The starting design is a nanobody of 126 residues that sits against a bacterial DUF4440 domain-containing protein, gripping it with two loops, CDR2 and CDR3.

Target sequence: MRPALALPLLLLATACATTQAPAPSTAPDTDALAREVAAAETAFARSMAERDFETFASHIADDAIFQPGPATLRGKPAILAAWSKYFEGPEAPFSWKPETVVVLDSGQLAQSKGPVFNPAGEPILEFRSTWRREADGEWKVVFDDGTCLCPRGG

Starting nanobody: QVQLVESGGGLVQAGGSLRLSCAVSGRTSSIKNVGWFRQAPGKEREFVATILVRVNFPLYADSVKGRFTISRDTAKNMVFLQMNSLKIEDTALYYCAVSRKSGIRRARLAEAYDYWGQGTQVTVSS

Co-folded model of the target and the binder:
């Protein structure tokens, strides 16, 4: 009579399903967002090179502030009024490209920086633009300024 | 196609004011620029003012800047040209015109405009 041989080993099998890795972070992928902003800045610069004022204007937020020196241009209408002159001729008076883009951990603001070139291809300024991610996921410029790359001791 | 009907021309003394109107109808969704040109006798048609529709941005000829104001009523498909401080040299046939081509430089060029009204006469007397 007898016996139950036992059991088991149980098994160990186990629990696998209960030790899921944590859900992916809800934090934005700031490297991917930096690439989006670099592409937006490049498209913004390309609109100047292509003499496309309407596409240039489309990158600017309605509430943007540009500070192209000691002056402050508050709001898109004032910015467009001051910048429309740069589109009057067949040739762009300057060009630029992003070299550095950083994005806040929130993914909602970014800063791009890079050289501004004269028509001879010489760097004359460093631009700095702040981009905001709009509700629709598009990036718009909300601040823009520049610093002279003048070769004085500065 | 687009139809344009101007009104508001007339005779006015130098220093006076007039307001031109342009009713725009038809296929208006393709319009990129809408504005005003003028032609004096024996002269070429010249740019006066336009609006870049996509960005709602006005452009003016240097000769009228500060004296003329272009505006739109988008709900009524109307374009206006308020002309103040009129001069004898403003005497011309004024045309409303529409372009389906974008670009700030093209917006100043008569050859870029696809549809034209018949014109309204403005005569400025001393």
């Amino acid at each position: 009579m007898r016996p139950a041989l036992a059991l088991p080993l149980l098994l160990l099998a186990t629990a696998c399903a209960t030790t899921q890795a944590p859900a992916p972070s809800t934090a934005p992928d700031t490297d991917a967002l930096a690439r989006e902003v670099a592409a937006a800045e490049t498209a913004f610069a390309r609109s100047m090179a292509e003499r496309d004022f309407e596409t240039f204007a489309s990158h600017i937020a309605d509430d943007a502030i540009f500070q192209p020196g000691p002056a402050t241009l508050r709001g898109k209408p004032a910015i467009l009024a001051a910048w429309s002159k740069y589109f009057e001729g067949p040739e762009a008076p300057f060009s630029w490209k992003p070299e550095t883009v950083v994005v806040l951990d929130s993914g909602q603001l970014a800063q791009s920086k890079g050289p501004v070139f004269n028509p001879a291809g010489e760097p004359i300024l460093e631009f700095r633009s702040t981009w905001r991610r709009e509700a629709d996921g598009e990036w718009k410029v909300v601040f823009d300024d520049g610093t002279c790359l003048c070769p004085r001791g500065g | 196609q687009v139809q344009l009907v101007e009104s508001g021309g007339g005779l006015v003394q130098a220093g006076g004011s007039l307001r031109l109107s342009c009713a725009v109808s038809g296929r208006t969704s393709s319009i990129k620029n809408v504005g005003w040109f003028r032609q004096a006798p024996g002269k070429e048609r010249e740019f006066v003012a336009t609006i870049l529709v996509r960005v709602n941005f006005p452009l003016y000829a240097d000769s009228v800047k500060g004296r003329f104001t272009i505006s739109r009523d988008t709900a009524k498909n109307m374009v206006f040209l308020q002309m103040n401080s009129l001069k004898i040299e403003d005497t011309a046939l004024y045309y409303c015109a529409v372009s389906r081509k974008s670009g700030i430089r093209r917006a100043r060029l008569a050859e870029a405009y696809d549809y034209w009204g018949q014109g309204t006469q403005v005569t400025v007397s001393s």

Numbering runs sequentially along each chain, without an antibody scheme. In CDR2, the binder's Leu52, Arg54, Val55 and Phe57 meet a helical surface around target Phe53 and Glu54. In CDR3, Gly103 hydrogen-bonds to target Glu54, Ile104 lies against target Phe53, Ser84 and Phe87, and Arg105 and Arg108 reach the target loop beginning at Glu88.

All structures and shifts in binding described here are computed predictions, not measurements. Each variant changes the binder and is compared with the baseline, the best design so far.

What happens when Phe57, in CDR2, is changed to Ser?

Prediction: The variant ranks far lower. Phe57 rests against target Phe53, Leu80, Ala81 and Ser84, whereas the serine version cannot be placed reliably on the target. A small polar side chain probably leaves this largely hydrophobic patch uncovered.

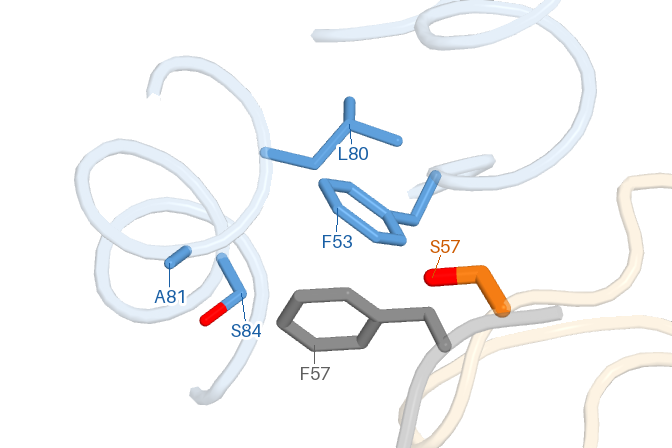
Phe57 to Ser beside target Phe53, Leu80, Ala81 and Ser84, with the old side chain gray, the new one orange and target residues blue. These views use one predicted model apiece and draw its polar contacts as dashes; a bond that most other predictions lack is treated as absent in the text.

How does Val55 to Ile, also in CDR2, fare?

Prediction: It ranks higher and becomes the baseline. Isoleucine keeps valine's contacts with target Glu54 and Ala57 and also reaches Phe53. The extra hydrophobic contact may outweigh the loss of the binder's Gly103 hydrogen bond.

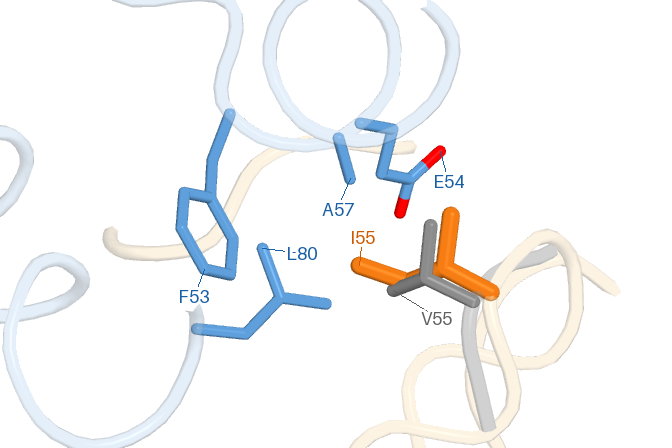
Val55 to Ile, with target Phe53, Glu54, Ala57 and Leu80.

What does Ser102 to Asn do in CDR3?

Prediction: This one ranks worse. Both side chains only graze target Glu54, so the amide finds no partner, though the contacts do not explain the drop.

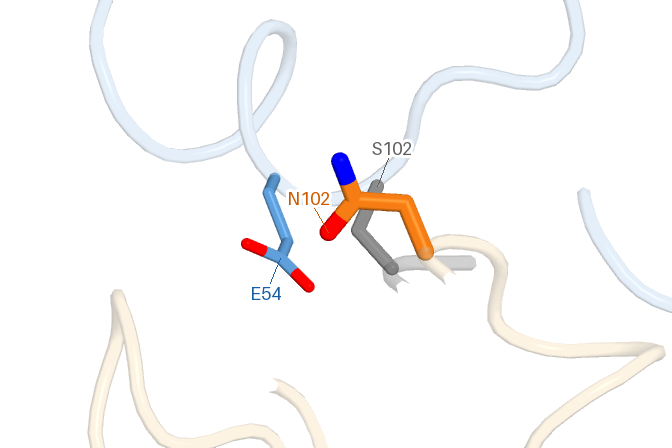
Ser102 to Asn near target Glu54.

What follows from Arg105 to Lys, in CDR3?

Prediction: The design ranks lower. Arginine lies against target Glu88 and Pro90 and hydrogen-bonds to the Glu88 backbone, while lysine makes no lasting contact. Charge alone seems insufficient, and arginine's flat tip may suit this loop better.

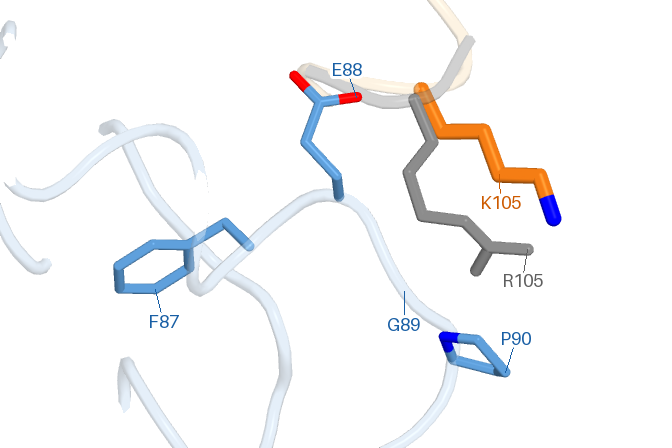
Arg105 to Lys, with target Phe87, Glu88, Gly89 and Pro90.

What about Arg54 to Ser in CDR2, together with Arg105 to Tyr?

Prediction: The pair ranks better, and both changes carry forward. Ser54 only brushes target Glu54, giving up arginine's contact there and its hydrogen bond to Thr55. Tyr105 covers target Glu88, Gly89 and Pro90 and forms a backbone-to-backbone hydrogen bond with Phe87.

Elsewhere, the binder's Gly103 regains its bond and Ile104 reaches target Glu88, while Leu52 leaves target Phe53 and Arg108 loses its salt bridge to Glu88. An aromatic ring plausibly suits a glycine-proline surface, but neither change can be credited alone.

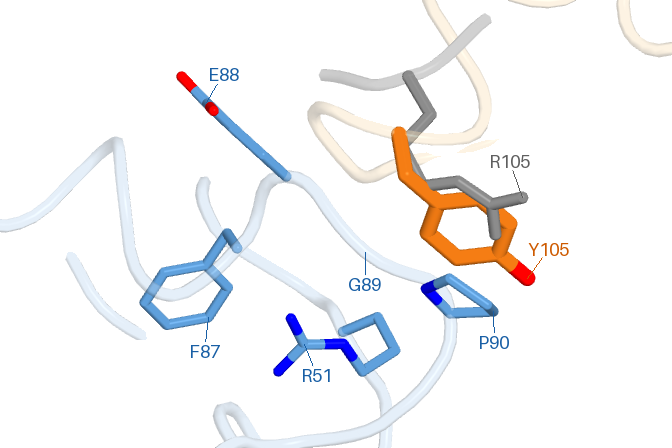
Arg105 to Tyr, with target Arg51, Phe87, Glu88, Gly89 and Pro90.

On this baseline, what does Ser102 to Asn do?

Prediction: Now it ranks higher and is kept. Serine only skims target Arg51, Asp52 and Glu54, but asparagine settles against Asp52 and Glu54 and hydrogen-bonds to Asp52. Since the same change ranks lower on the earlier baseline, the intervening pair probably positions CDR3 so that the amide can reach a partner.

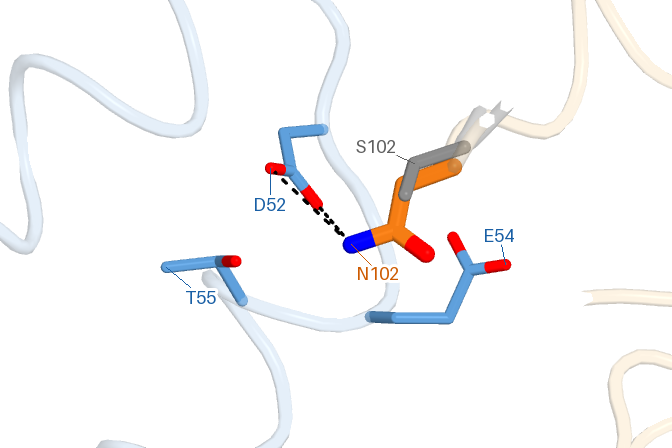
Ser102 to Asn, with target Asp52, Glu54 and Thr55.

How do Asn102 to Ser, Tyr105 to Ser and Ala112 to Gly, all in CDR3, fare together?

Prediction: They rank much worse. Ser102 loses the bond to target Asp52, and Ser105 replaces tyrosine's broad contact with a hydrogen bond to the target Gly89 backbone. Position 112 has no lasting contact either way. The binder's Gly103 and Arg106 also lose bonds to target Glu54 and Glu50, respectively. The smaller side chains likely loosen CDR3, although Arg108 regains its salt bridge.

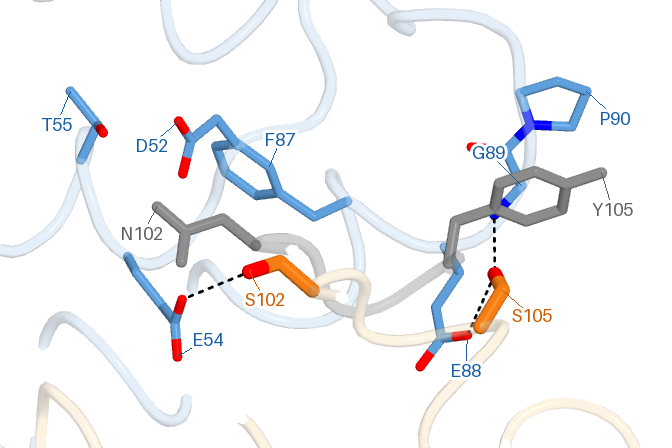
Tyr105 to Ser and Asn102 to Ser, with target Asp52, Glu54 and Phe87 through Pro90.

What comes of combining Ser54 to Lys, Phe57 to Met and Tyr105 to Phe?

Prediction: The result ranks far lower. No dependable binding arrangement emerges, so the new contacts cannot be read. Flexible methionine may be a poor substitute for the ring against target Phe53 and Leu80, but the other changes could contribute.

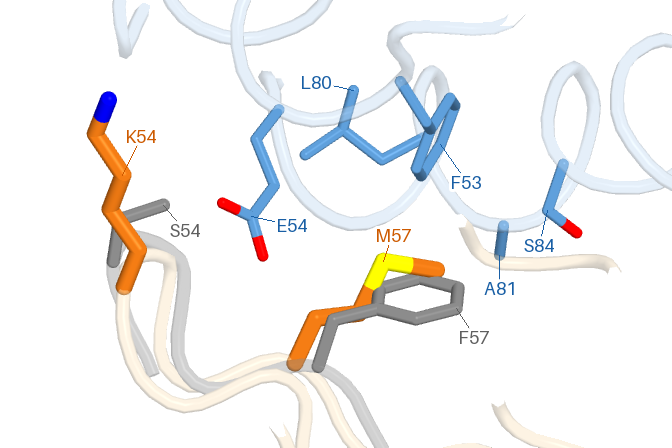
Phe57 to Met and Ser54 to Lys, with target Phe53, Glu54, Leu80, Ala81 and Ser84.

Where does Arg100 to Leu, in CDR3, leave the design?

Prediction: It ranks worse. Neither residue keeps contact with the target, and the binder's Arg108 regains its salt bridge to target Glu88. The contacts offer no explanation, though an effect on loop shape is possible.

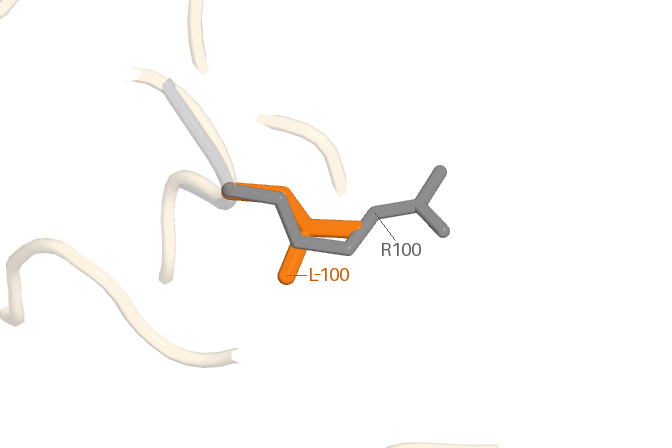
Arg100 to Leu, with no target residue close enough to draw.

What happens with Asn33 to Ser in CDR1, plus Val53 to Leu and Ile55 to Val in CDR2?

Prediction: This variant ranks higher and takes over as the baseline. The binder's positions 33 and 53 have no lasting target contact before or after. Val55 touches target Leu80 in place of isoleucine's Phe53, Glu54 and Ala57, and the binder's Leu52 returns to target Phe53. CDR2 may be sitting differently, which could explain why valine now serves despite isoleucine's earlier advantage. The individual contributions are unknown.

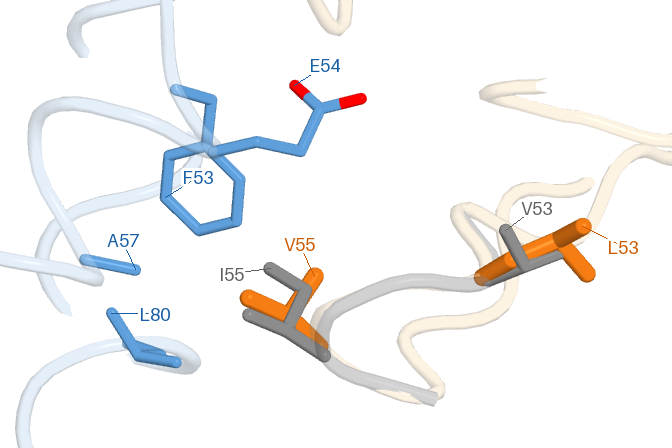
Ile55 to Val and Val53 to Leu, with target Phe53, Glu54, Ala57 and Leu80.

What is the effect of Asn102 to Arg?

Prediction: The two designs rank about the same, so Asn102 stays. Arginine keeps the contacts with target Asp52 and Glu54, exchanging the Asp52 hydrogen bond for a salt bridge. Reaching this acidic patch with a polar group seems to matter more than carrying a charge.

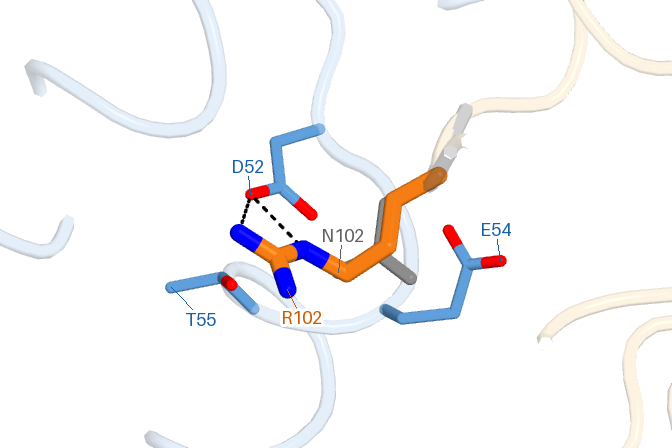
Asn102 to Arg, with target Asp52, Glu54 and Thr55.

How does the design respond to Leu52 to Phe, Asn102 to Pro and Gly103 to Ile?

Prediction: It ranks far worse. Phe52 loses leucine's hold on target Phe53 and, like Pro102, only grazes Glu54. Proline cannot donate the bond to target Asp52, and Ile103 merely brushes Arg51, losing glycine's backbone bond to Glu54. The binder's Tyr105 and Arg106 lose bonds to target Phe87 and Glu50 as well. Despite some new contacts elsewhere, added bulk and stiffness probably distort the fit.

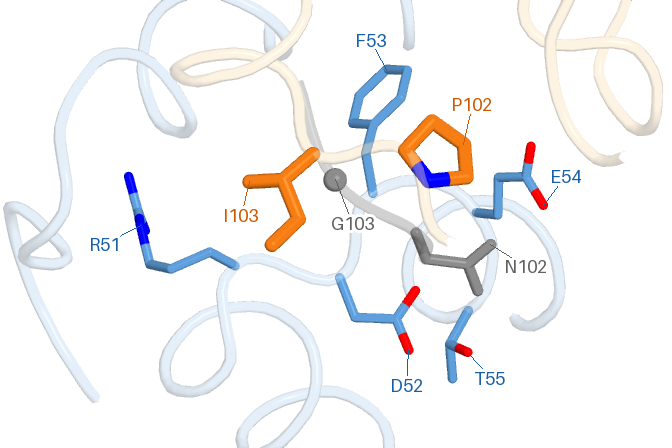
Asn102 to Pro and Gly103 to Ile, with target Arg51 through Thr55.

What about Ser54 to Ile with Phe57 to Trp?

Prediction: Together they rank much lower. The binder's placement becomes uncertain, leaving no trustworthy contacts. Tryptophan may be too large for the patch between target Phe53 and Ser84, although Ile54 could share responsibility.

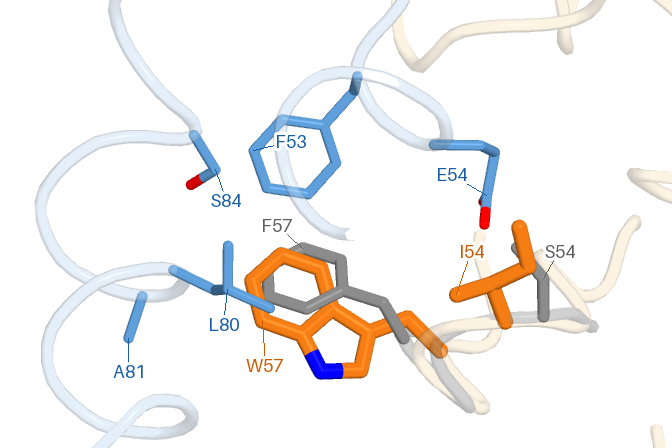
Phe57 to Trp and Ser54 to Ile, with target Phe53, Glu54, Leu80, Ala81 and Ser84.

How does CDR3 take Lys101 to Arg, Asn102 to Ser and Tyr105 to Arg?

Prediction: The combination ranks far below the baseline. Arg101 loses lysine's faint contact with target Glu54, and Ser102 gives up the Asp52 bond. Arg105 still covers target Glu88 through Pro90 but lacks the backbone bond to Phe87. The binder's Arg106 also loses its bonds to the backbone of target Glu50 and Arg51, suggesting that these hydrogen bonds support one another.

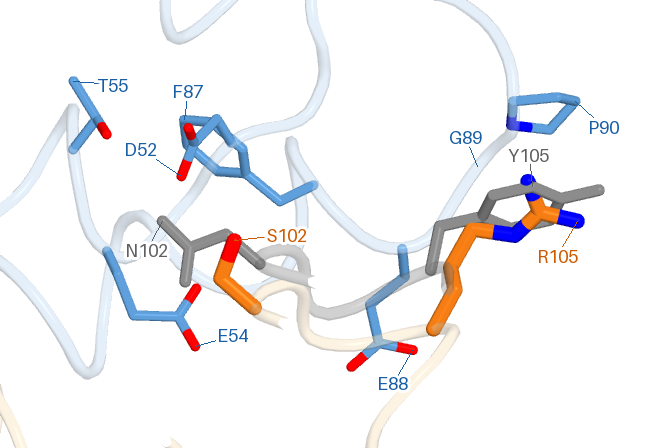
Tyr105 to Arg and Asn102 to Ser, with target Asp52, Glu54 and Phe87 through Pro90.

What results from Ser54 to Lys with Gly103 to Glu?

Prediction: This pair ranks much worse. Lys54 gains a salt bridge to target Glu54, but Glu103 loses glycine's backbone bond there and only skims Arg51. The binder's Leu52 leaves target Phe53 and Glu54, and Val55 moves from target Leu80 to Ala57. A larger, negative residue beside the acidic patch may push the binder out of position.

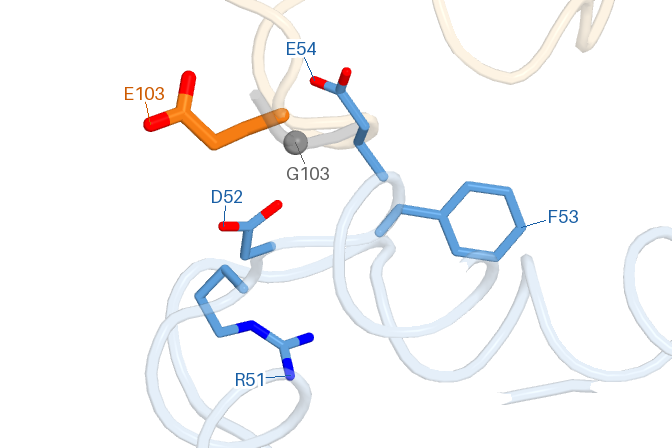
Gly103 to Glu, with target Arg51, Asp52, Phe53 and Glu54.

How do Phe57 to Leu and Arg106 to Leu fare?

Prediction: The variant ranks far lower. No reliable complex is modelled. Leucine lacks both the ring that position 57 sets against target Phe53 and the side-chain donors that arginine offers near target Glu50 and Arg51. Either loss could be responsible.

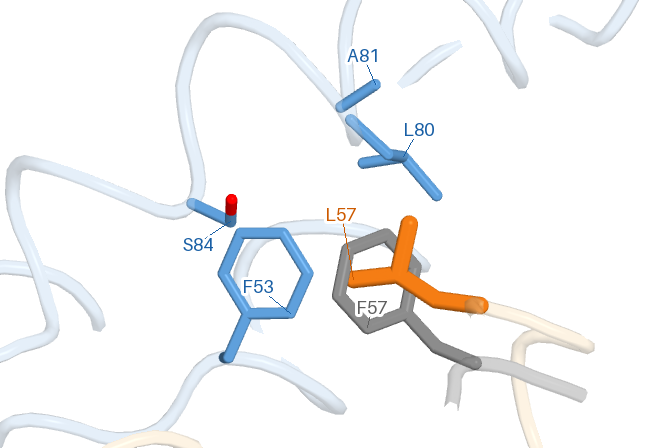
Phe57 to Leu, with target Phe53, Leu80, Ala81 and Ser84.

What happens with Val55 to Leu, Phe57 to Leu and Tyr105 to Ser?

Prediction: These changes rank far worse. The binder again has no well-defined position. Removing the rings that cover target Phe53 and the Glu88 loop is a plausible cause, though the changes cannot be separated.

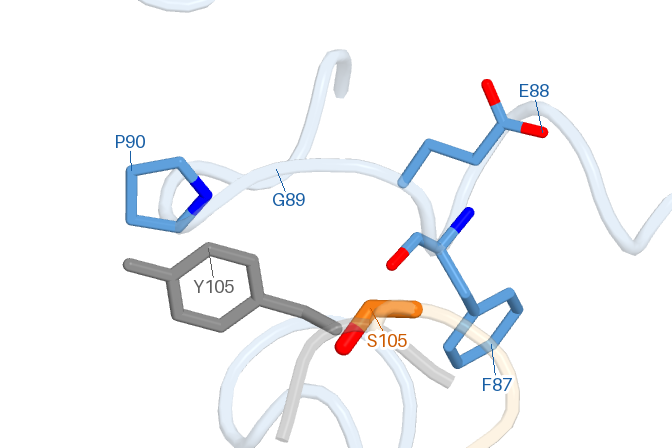
Tyr105 to Ser, with target Phe87, Glu88, Gly89 and Pro90.

The best design overall carries Asn33 to Ser, Val53 to Leu, Arg54 to Ser, Ser102 to Asn and Arg105 to Tyr, with position 55 back at valine. It ranks far higher than the start, and its interface is predicted with confidence.

Final nanobody: QVQLVESGGGLVQAGGSLRLSCAVSGRTSSIKSVGWFRQAPGKEREFVATILLSVNFPLYADSVKGRFTISRDTAKNMVFLQMNSLKIEDTALYYCAVSRKNGIYRARLAEAYDYWGQGTQVTVSS

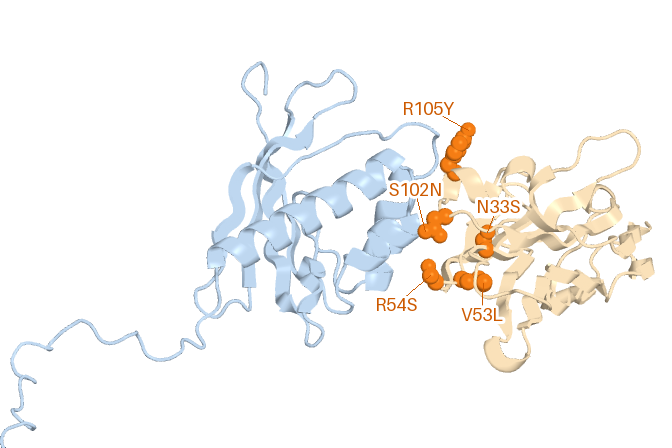
The whole final complex, with the target pale blue, the binder pale orange and side chains that differ from the start as orange spheres.

The predictions favor a binder that covers the hydrophobic surface around target Phe53, Leu80 and Phe87 with Leu52, Phe57, Ile104 and a branched residue at 55. Phe57 appears especially important: every variant replacing it loses a reliable fit, although only serine is tested alone.

Around that core, they favor Asn or Arg at binder position 102 to engage target Asp52, glycine at 103 beside target Glu54, tyrosine at 105 along the Glu88 to Pro90 loop, and Arg106 bonding to the backbone of target Glu50 and Arg51. Small serine suffices at binder position 54.

They argue against lysine at binder position 105 and leucine at 100 and, from combined changes only, against serine at 105 or bulk at 103. They also discourage trading the close fit for salt bridges, since those gained by Lys54 and Arg108 do not rescue any variant.